# Designing a minibinder against an archaeal ABM domain, edit by edit

The target is an ABM domain-containing protein from Candidatus Heimdallarchaeota archaeon LC_3, possibly just one domain of it. The surface the binder covers is mostly helical, a greasy strip edged with lysines and small polar groups, flanked by a loop and a strand. Every structure and every outcome here is computed by a prediction model; nothing has been measured in an assay.

Target sequence: MVHITISYSVEDYDKWNSTFNFHSETRKKAGCLSATVYVNPDDRNSLNILFEWDSKENFNKFLSNPELKEGMAKSGLTSQPTIKFWDLHKE

Starting binder, 92 residues: SEYRKRLKAIDPKFLKRLFRKAIKIGDIDKGVDFLIREVRKRVGVKSKKKVSKKDRKIVKNILRNYKDKGDIDESQGQINRNLIIYLVIDRQ

Predicted complex (target, then binder):
């Protein structure tokens, strides 16, 4: 299991949120175990998403999935996503 | 699908070589112009439609980050590759 944060900005939170939720089952089938969305309190279009994936390999494989491309197209990205990997402290 | 063919054509090794050449140009805006031209050439897109100012800014920031930080981890590289293909090829 790997812990991942992905941070980026979008044009419209509501449009992003609808697209993000629409692809939830595709992420689960690919190995996503959970997703927690945080927004910047000063700018709700600035997002930080905490993911748990079953493996880094499955996460990287998902990055080649055509559904991700469709999600990116419909999400209105306005910045380069930043990906960081984390360990759970003490586990 | 057409997206998978473009991913194969714009593989990570090709993109890294392209970024290194773009950085050597010295002028970041000329480097971005070079990158857009070469990506389009590699996949055989003949359109000369300009990339929007907003999308160009994202491509510029990706190139600038490679200049400042060098090589990045595989996952960040893959998302950058997906984004470049989307912004330069698919979103016109």
């Amino acid at each position: 299991m790997v812990h991942i944060t992905i941070s980026y900005s979008v044009e419209d939170y509501d449009k992003w949120n609808s697209t993000f939720n629409f692809h939830s089952e595709t992420r689960k089938k690919a190995g996503c175990l959970s997703a927690t969305v945080y927004v910047n309190p000063d700018d709700r279009n600035s997002l930080n998403i905490l993911f748990e994936w079953d493996s880094k390999e499955n996460f990287n494989k998902f990055l080649s999935n055509p559904e991700l491309k469709e999600g990116m197209a419909k999400s209105g990205l306005t910045s380069q996503p930043t990906i960081k990997f984390w360990d759970l402290h003490k586990e | 699908s057409e997206y998978r063919k473009r991913l194969k054509a714009i593989d990570p090794k090709f993109l890294k070589r392209l970024f290194r050449k773009a950085i050597k140009i010295g002028d970041i805006d000329k480097g971005v112009d070079f990158l857009i031209r070469e990506v389009r050439k590699r996949v055989g897109v003949k359109s000369k439609k300009k990339v929007s100012k907003k999308d160009r800014k994202i491509v510029k920031n990706i190139l600038r980050n490679y200049k400042d930080k060098g090589d990045i981890d595989e996952s960040q590289g893959q998302i950058n590759r997906n984004l470049i293909i989307y912004l330069v090829i698919d979103r016109q």

On the target, the helical part of the site includes Lys56, Phe59, Asn60, Leu63, Ser64, Leu68, Lys69, Met72 and Ala73. The loop runs from Leu77 to Pro81, and Ile83 and Phe85 sit on strands. The binder meets this with helices 1, 4 and 5. Helix 1 lies near Ser64 and Lys69, helix 4 covers the loop, and helix 5 runs along the helical strip, with its early residues near the strands.

Variant 1. The replacements are lysine 54 to leucine and isoleucine 58 to valine on helix 4, and tyrosine 86 to tryptophan on helix 5. Lys54 pairs with the target's Glu11, Ile58 covers Thr78 and Ser79, and Tyr86 rests on Ala73. As long as these three are included, the binder is predicted to underperform the incumbent, which stays unchanged. The model settles on no trustworthy placement, so no contacts explain the drop, though leucine cannot keep the charge pairing with Glu11.

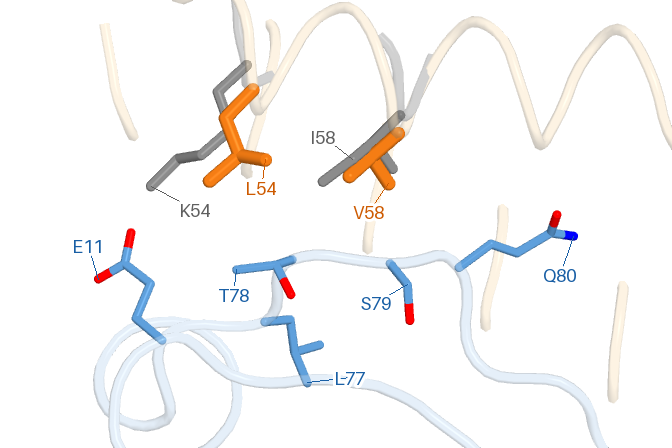
Lysine 54 to leucine and isoleucine 58 to valine, old side chains gray and new ones orange, near the target's Glu11, Leu77, Thr78, Ser79 and Gln80 in blue. Only one of the repeated predictions is pictured each time, with dashes for its possible hydrogen bonds; the text goes by what most predictions agree on, which may be fewer bonds.

Variant 2. Arginine 4 to tryptophan (helix 1), isoleucine 58 to glutamine (helix 4) and glutamine 76 to tyrosine (helix 5) go in together. Arg4 only grazes the target's Pro66; Gln76 hydrogen-bonds to the backbone of Pro81 and Ile83 and touches Thr82. Predicted affinity for the target: much worsened. The incumbent stays. Again the pose is too uncertain to read, but tyrosine lacks the amide that Gln76 uses on the strand, a plausible part of the loss.

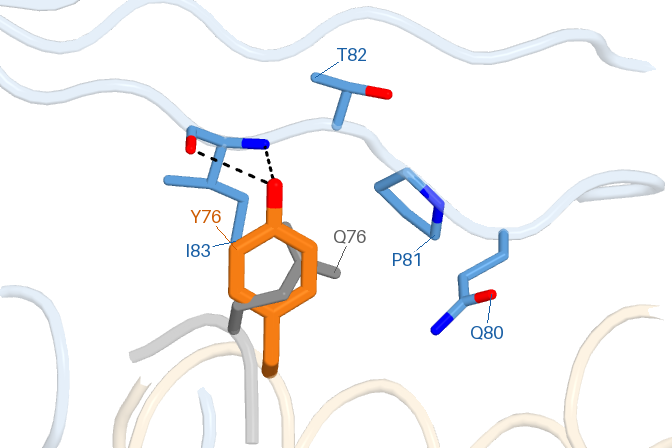
Glutamine 76 to tyrosine, near the target's Gln80, Pro81, Thr82 and Ile83.

Variant 3. Tyrosine 66 to phenylalanine, on helix 4, changes a residue without steady target contact. Isoleucine 79 to leucine, on helix 5, changes one that sits against the target's Pro81 and Ile83. Where both are made, this binder's predicted affinity climbs, and both replacements carry forward. Leu79 holds the same two neighbors, and Ile58 also reaches Gln80. Leucine is as greasy as isoleucine, so it plausibly suits this spot, but the two edits cannot be separated.

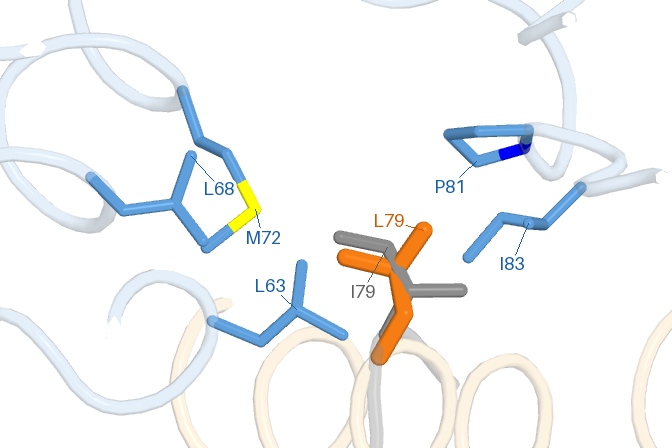
Isoleucine 79 to leucine, near the target's Leu63, Leu68, Met72, Pro81 and Ile83.

Variant 4. Tyrosine 3 to phenylalanine (helix 1), proline 12 to aspartate (helix 2) and serine 75 to alanine (helix 5) are combined. Tyr3 lies on the target's Pro66 and Lys69, Pro12 touches nothing steadily, and Ser75 hydrogen-bonds to Asn60 while resting on Phe85. With all three in place, the binder is expected to fall behind the incumbent, which is kept. Phe3 holds its neighbors; Ala75 gains Phe59 but loses the hydrogen bond, since alanine has no hydroxyl. That loss may contribute.

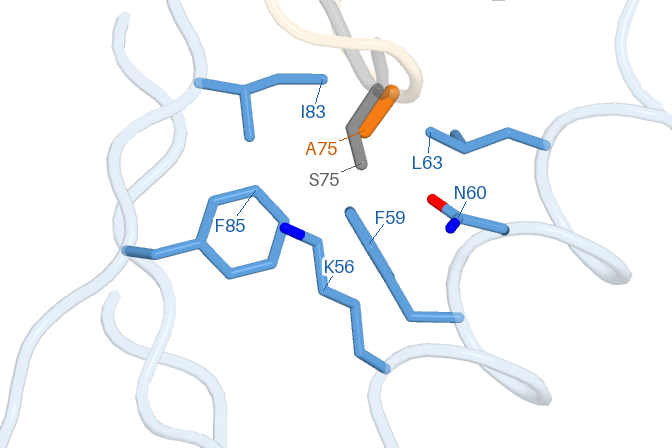
Serine 75 to alanine, near the target's Lys56, Phe59, Asn60, Leu63, Ile83 and Phe85.

Variant 5. The replacements are tyrosine 3 to glutamate on helix 1, aspartate 73 to arginine in the loop before helix 5, and glutamate 74 to lysine at that helix's start. Asp73 forms a salt bridge with the target's Lys56, and Glu74 is only marginally near Asn60. Modelled affinity for the target: much worsened, so none is kept. Glu3 still touches Pro66 and Lys69, but Arg73 has no steady contact. A positive charge facing Lys56 is a likely contributor.

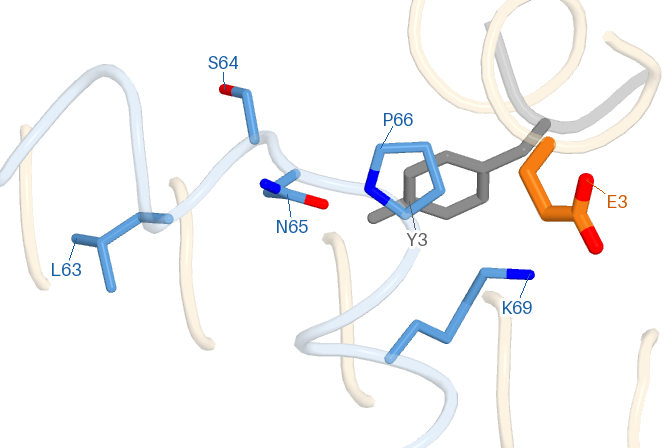
Tyrosine 3 to glutamate, near the target's Leu63, Ser64, Asn65, Pro66 and Lys69.

Variant 6. Proline 12 to aspartate and serine 75 to alanine return, this time with Tyr3 left alone. The old contacts are as before: none for Pro12, Asn60 and Phe85 for Ser75. Where this pair is made, the binder's predicted affinity slips a long way, and the incumbent stays. Ala75 again touches Phe59 and Phe85 without the hydrogen bond. The drop is larger than in variant 4, so phenylalanine 3 seems to soften the damage in this background; the contacts do not show why.

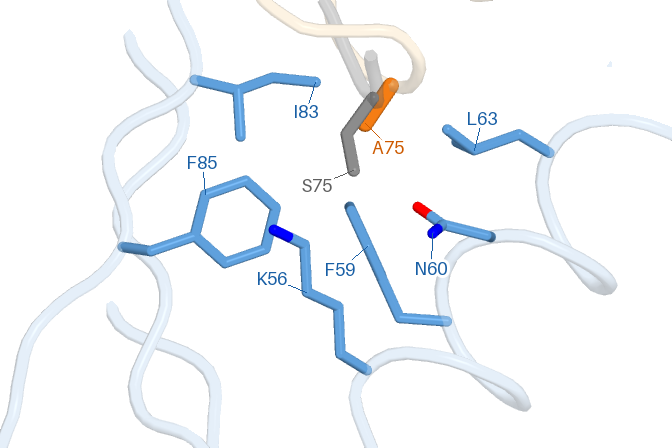
Serine 75 to alanine, with Tyr3 unchanged, near the target's Lys56, Phe59, Asn60, Leu63, Ile83 and Phe85.

Variant 7. Lysine 54 to glutamine (helix 4) joins asparagine 82 to leucine and tyrosine 86 to isoleucine (both helix 5). Lys54 pairs with the target's Glu11, Asn82 hydrogen-bonds to the backbone of Leu63, and Tyr86 touches Met72 and Ala73. As long as these three are included, the binder is predicted to outbind the incumbent by a wide margin, and all three carry forward. Gln54 hydrogen-bonds to the backbone of Thr78, Leu82 covers Leu68 and Lys69, and Ile86 adds Lys69. More greasy contact along the target's helix probably helps, although Gln78 loses its hydrogen bonds to Asn60 and Ser64.

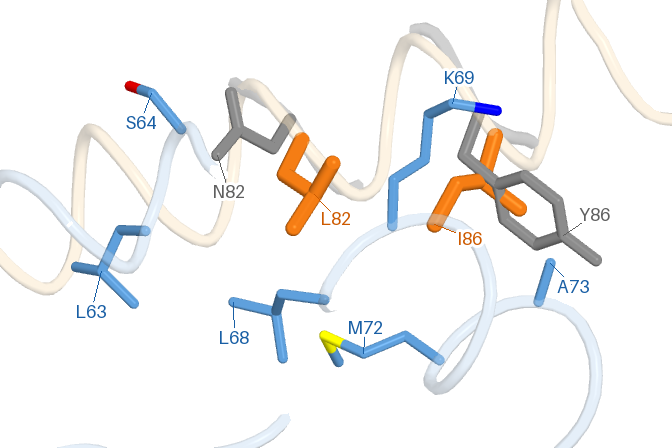
Asparagine 82 to leucine and tyrosine 86 to isoleucine, near the target's Leu63, Ser64, Leu68, Lys69, Met72 and Ala73.

Variant 8. Isoleucine 72 to serine alters a loop residue with no steady target contact, and isoleucine 86 to tyrosine restores the original helix 5 residue over Lys69, Met72 and Ala73. Predicted affinity for the target: worsened. The incumbent stays. Tyr86 touches the same three residues, so the local contacts do not explain the result. Elsewhere, Asp73 loses its salt bridge with Lys56.

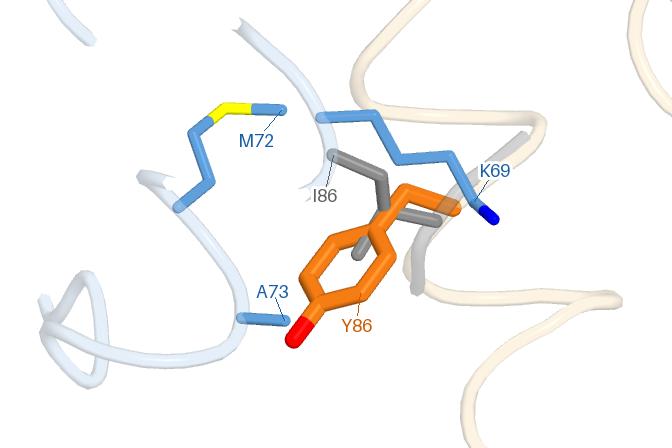
Isoleucine 86 to tyrosine, near the target's Lys69, Met72 and Ala73.

Variant 9. Tyrosine 3 to glutamine (helix 1), asparagine 65 to serine (helix 4) and aspartate 90 to glutamate (helix 5) are tried together. Tyr3 covers the target's Ser64, Pro66 and Lys69, Asn65 hydrogen-bonds to Gln80, and Asp90 pairs with Lys69. Where these are made, this binder's modelled affinity slips, and none is retained. Glu90 keeps its salt bridge, but Gln3 shifts to Lys69 and Glu70, and Ser65 touches nothing steadily. Serine's shorter side chain may be unable to reach Gln80.

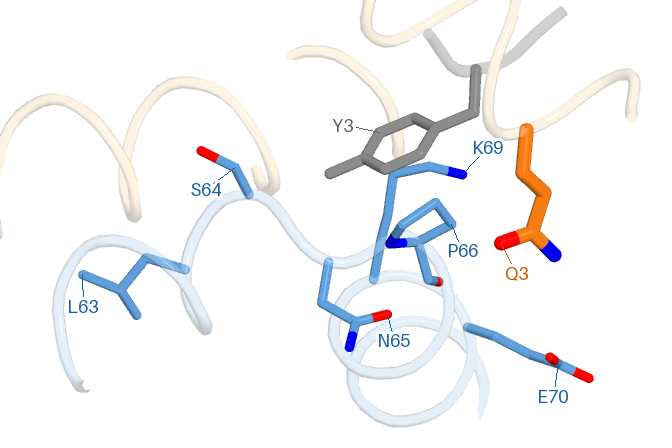
Tyrosine 3 to glutamine, near the target's Leu63, Ser64, Asn65, Pro66, Lys69 and Glu70.

Variant 10. Asparagine 61 to glutamine (helix 4) is paired with glutamine 78 to leucine and isoleucine 86 to leucine (helix 5). Asn61 only grazes the target's Gln80, Gln78 lies on Leu63, and Ile86 covers Lys69, Met72 and Ala73. With these three in place, the binder is expected to outbind the incumbent, and all three carry forward. Gln61 touches Ser79 and hydrogen-bonds to the backbone of Gln80, Leu78 covers Asn60 and Leu63, and Leu86 keeps its neighbors. Glutamine's extra length plausibly helps it reach the loop.

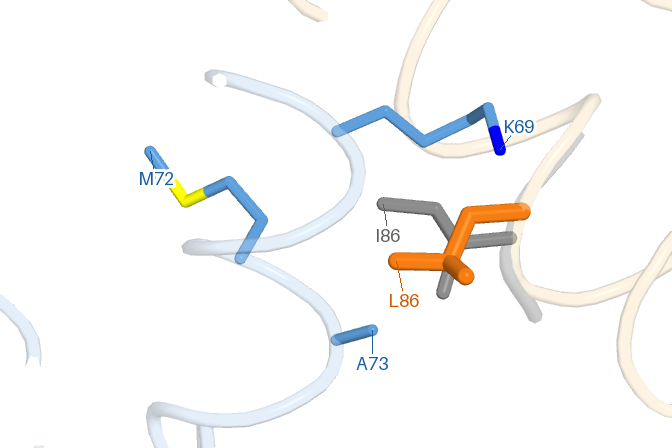
Isoleucine 86 to leucine, near the target's Lys69, Met72 and Ala73.

Variant 11. Isoleucine 58 to leucine, on helix 4, alters a residue touching the target's loop from Leu77 to Gln80. Leucine 83 to tryptophan, on helix 5, alters one resting on Pro81. Computed affinity for the target: much worsened, so the incumbent stays. Trp83 spreads over Leu77, Ser79, Gln80 and Pro81, while Leu58 has no steady contact. The bulky ring may crowd helix 4 off the loop.

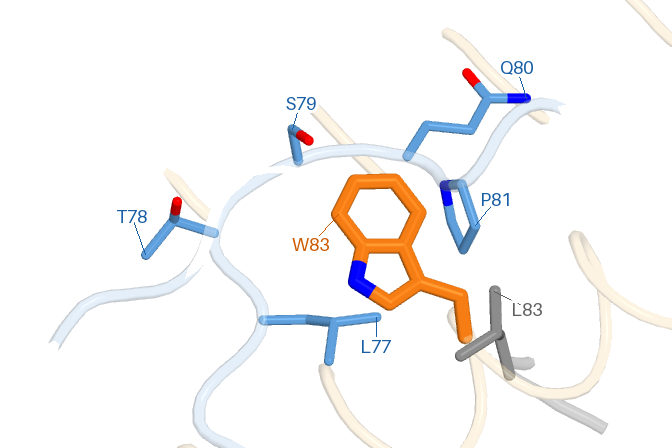
Leucine 83 to tryptophan, near the target's Leu77, Thr78, Ser79, Gln80 and Pro81.

Variant 12. Tyrosine 3 to methionine (helix 1) comes with arginine 81 to leucine (helix 5). Tyr3 hydrogen-bonds to the backbone of the target's Ser64 and touches Pro66 and Lys69; Arg81 hydrogen-bonds to Ser64. Where both are made, this binder's predicted affinity slips badly, and neither is kept. Both new residues lack steady contact. Neither side chain can replace the lost hydrogen bonds, a likely factor.

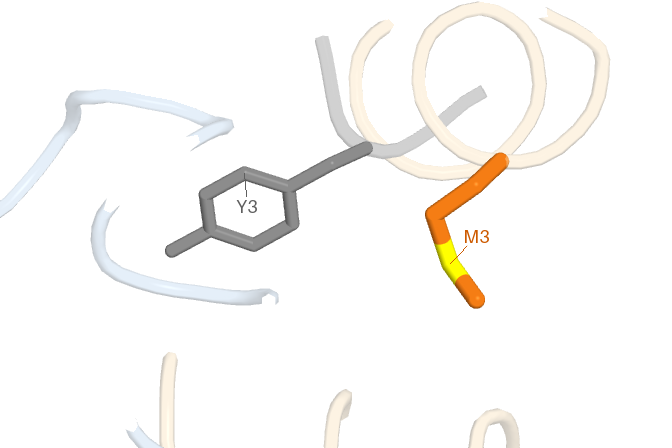
Tyrosine 3 to methionine, with the old binder laid onto the new pose; no target residue is close enough to be drawn.

Variant 13. Tyrosine 3 to glycine, glutamine 61 to arginine and arginine 81 to lysine change helices 1, 4 and 5. Tyr3 and Arg81 both serve Ser64, as above, while Gln61 touches Ser79 and hydrogen-bonds to the backbone of Gln80. As long as these are included, the binder is predicted to underperform the incumbent by a wide margin; the incumbent stays. Gly3 and Lys81 have no steady contact, and Arg61 keeps only Gln80. Glycine has no side chain to cover the surface, which probably matters.

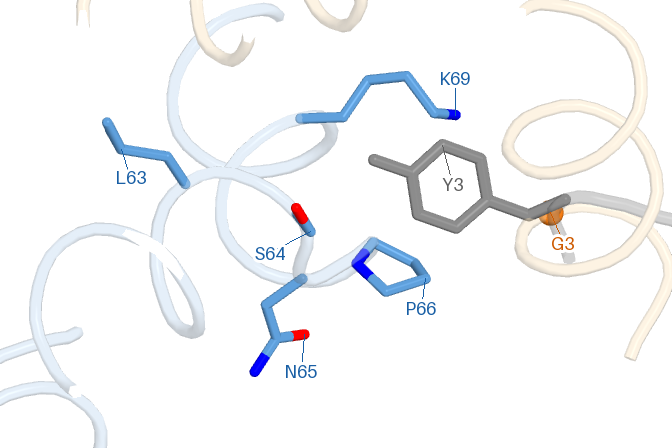
Tyrosine 3 to glycine, near the target's Leu63, Ser64, Asn65, Pro66 and Lys69.

Variant 14. Isoleucine 62 to histidine and asparagine 65 to glutamine, on helix 4, join arginine 81 to glutamate on helix 5. Ile62 rests on the target's Gln80, Asn65 is only loosely near it, and Arg81 hydrogen-bonds to Ser64. Predicted affinity for the target: much worsened. None is kept. No dependable pose emerges, so the contacts cannot say which replacement matters.

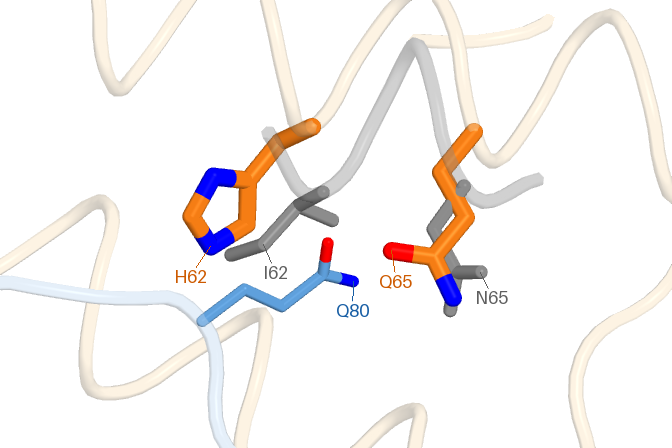
Isoleucine 62 to histidine and asparagine 65 to glutamine, near the target's Gln80.

Variant 15. Tyrosine 3 to lysine (helix 1), glutamine 54 to serine (helix 4) and leucine 78 to isoleucine (helix 5) go in together. Tyr3 covers Ser64, Pro66 and Lys69, Gln54 hydrogen-bonds to the backbone of Thr78, and Leu78 lies on Asn60 and Leu63. Where these are made, this binder's expected affinity slips, and the incumbent stays. Ile78 keeps both neighbors, but Lys3 and Ser54 have no steady contact. Lysine 3 would bring like charge towards Lys69, a possible cause.

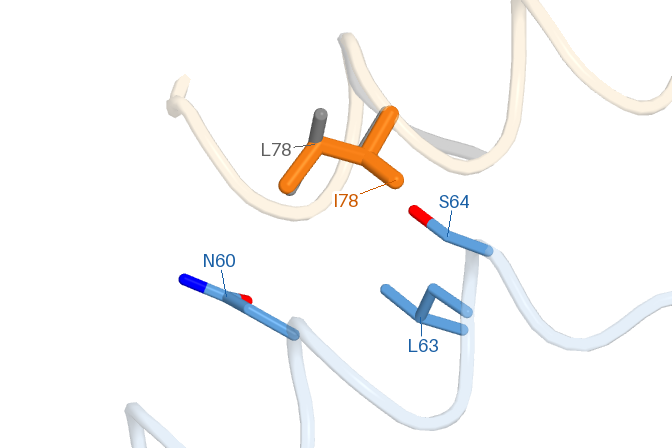
Leucine 78 to isoleucine, near the target's Asn60, Leu63 and Ser64.

Variant 16. Glutamine 61 to glutamate (helix 4) is combined with leucine 79 to glycine and arginine 81 to leucine (helix 5). Gln61 holds Ser79 and Gln80, Leu79 covers Leu63, Pro81 and Ile83, and Arg81 hydrogen-bonds to Ser64. With all three in place, the binder is predicted to fall far behind the incumbent, which is kept. The model offers no reliable pose, but glycine strips away a greasy side chain at the center of the contact, a plausible cause.

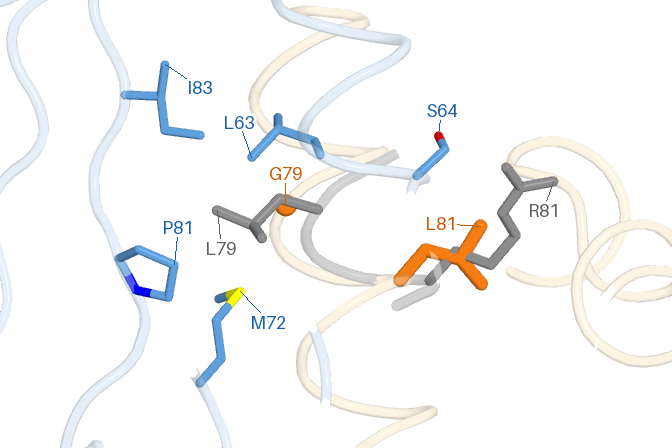
Leucine 79 to glycine and arginine 81 to leucine, near the target's Leu63, Ser64, Met72, Pro81 and Ile83.

Variant 17. Glutamate 74 to aspartate and leucine 83 to phenylalanine both fall on helix 5. Glu74 is barely within reach of the target's Asn60, and Leu83 rests on Pro81. Modelled affinity for the target: much worsened, so the incumbent stays. Phe83 touches Met72, Leu77 and Pro81, but Ile58 loses Leu77, Gln61 loses Ser79 and Asp73 loses its salt bridge with Lys56. The larger aromatic ring may disturb the surrounding fit.

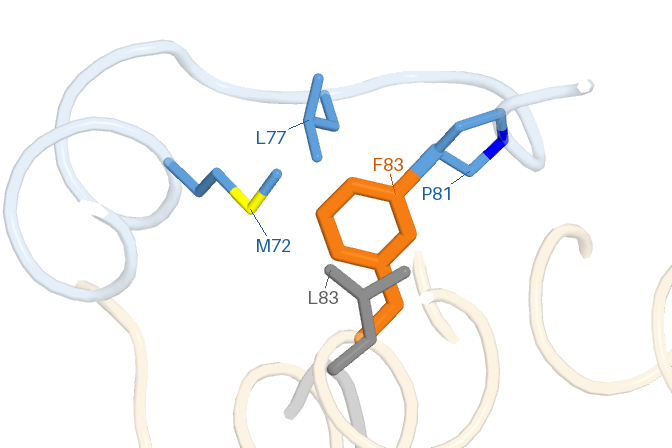
Leucine 83 to phenylalanine, near the target's Met72, Leu77 and Pro81.

The best design overall is therefore variant 10, which also carries the replacements from variants 3 and 7. It is predicted to bind far better than the starting design.

Final sequence: SEYRKRLKAIDPKFLKRLFRKAIKIGDIDKGVDFLIREVRKRVGVKSKKKVSKQDRKIVKQILRNFKDKGDIDESQGLLNRLLIILLVIDRQ

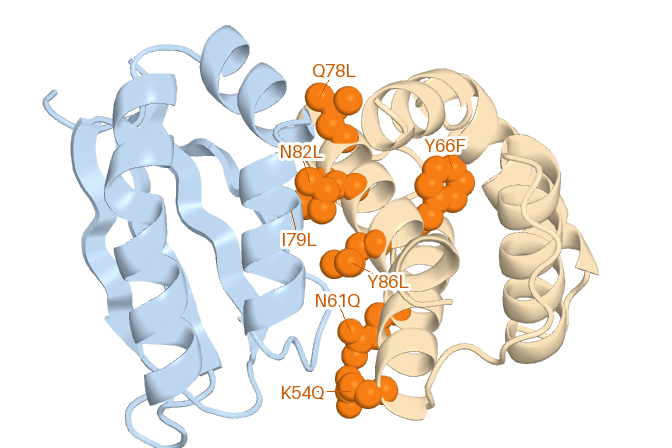
The whole final complex, target pale blue and binder pale orange, with side chains that differ from the start shown as orange spheres.

What does this target want from a binder? Every variant combines replacements, so these lessons belong to groups of edits rather than proven single causes. Along the target's helical strip, the predictions favor leucine at binder positions 78, 79, 82 and 86, covering the stretch from Asn60 to Ala73 and reaching Pro81 and Ile83. At 86, tyrosine and tryptophan appear only in losing groups. At 83, they favor leucine over tryptophan or phenylalanine, even though both aromatics touch more of the target.

Over the loop, they favor isoleucine at 58 and 62, with glutamine at 54 and 61 to hydrogen-bond to the backbone. Gln76 does the same job at Pro81 and Ile83. Around Ser64, they favor tyrosine at 3 and arginine at 81: every substitute tried at either position sits in a losing group, including lysine for Arg81. Acidic residues at 73 and 90 suit the target's Lys56 and Lys69, and Ser75 offers Asn60 a hydrogen bond.

The things to avoid are positive charge at 73, glycine at 3 or 79, and bulky rings at 83. A new contact is not enough by itself: several variants gain one and are still predicted to bind worse.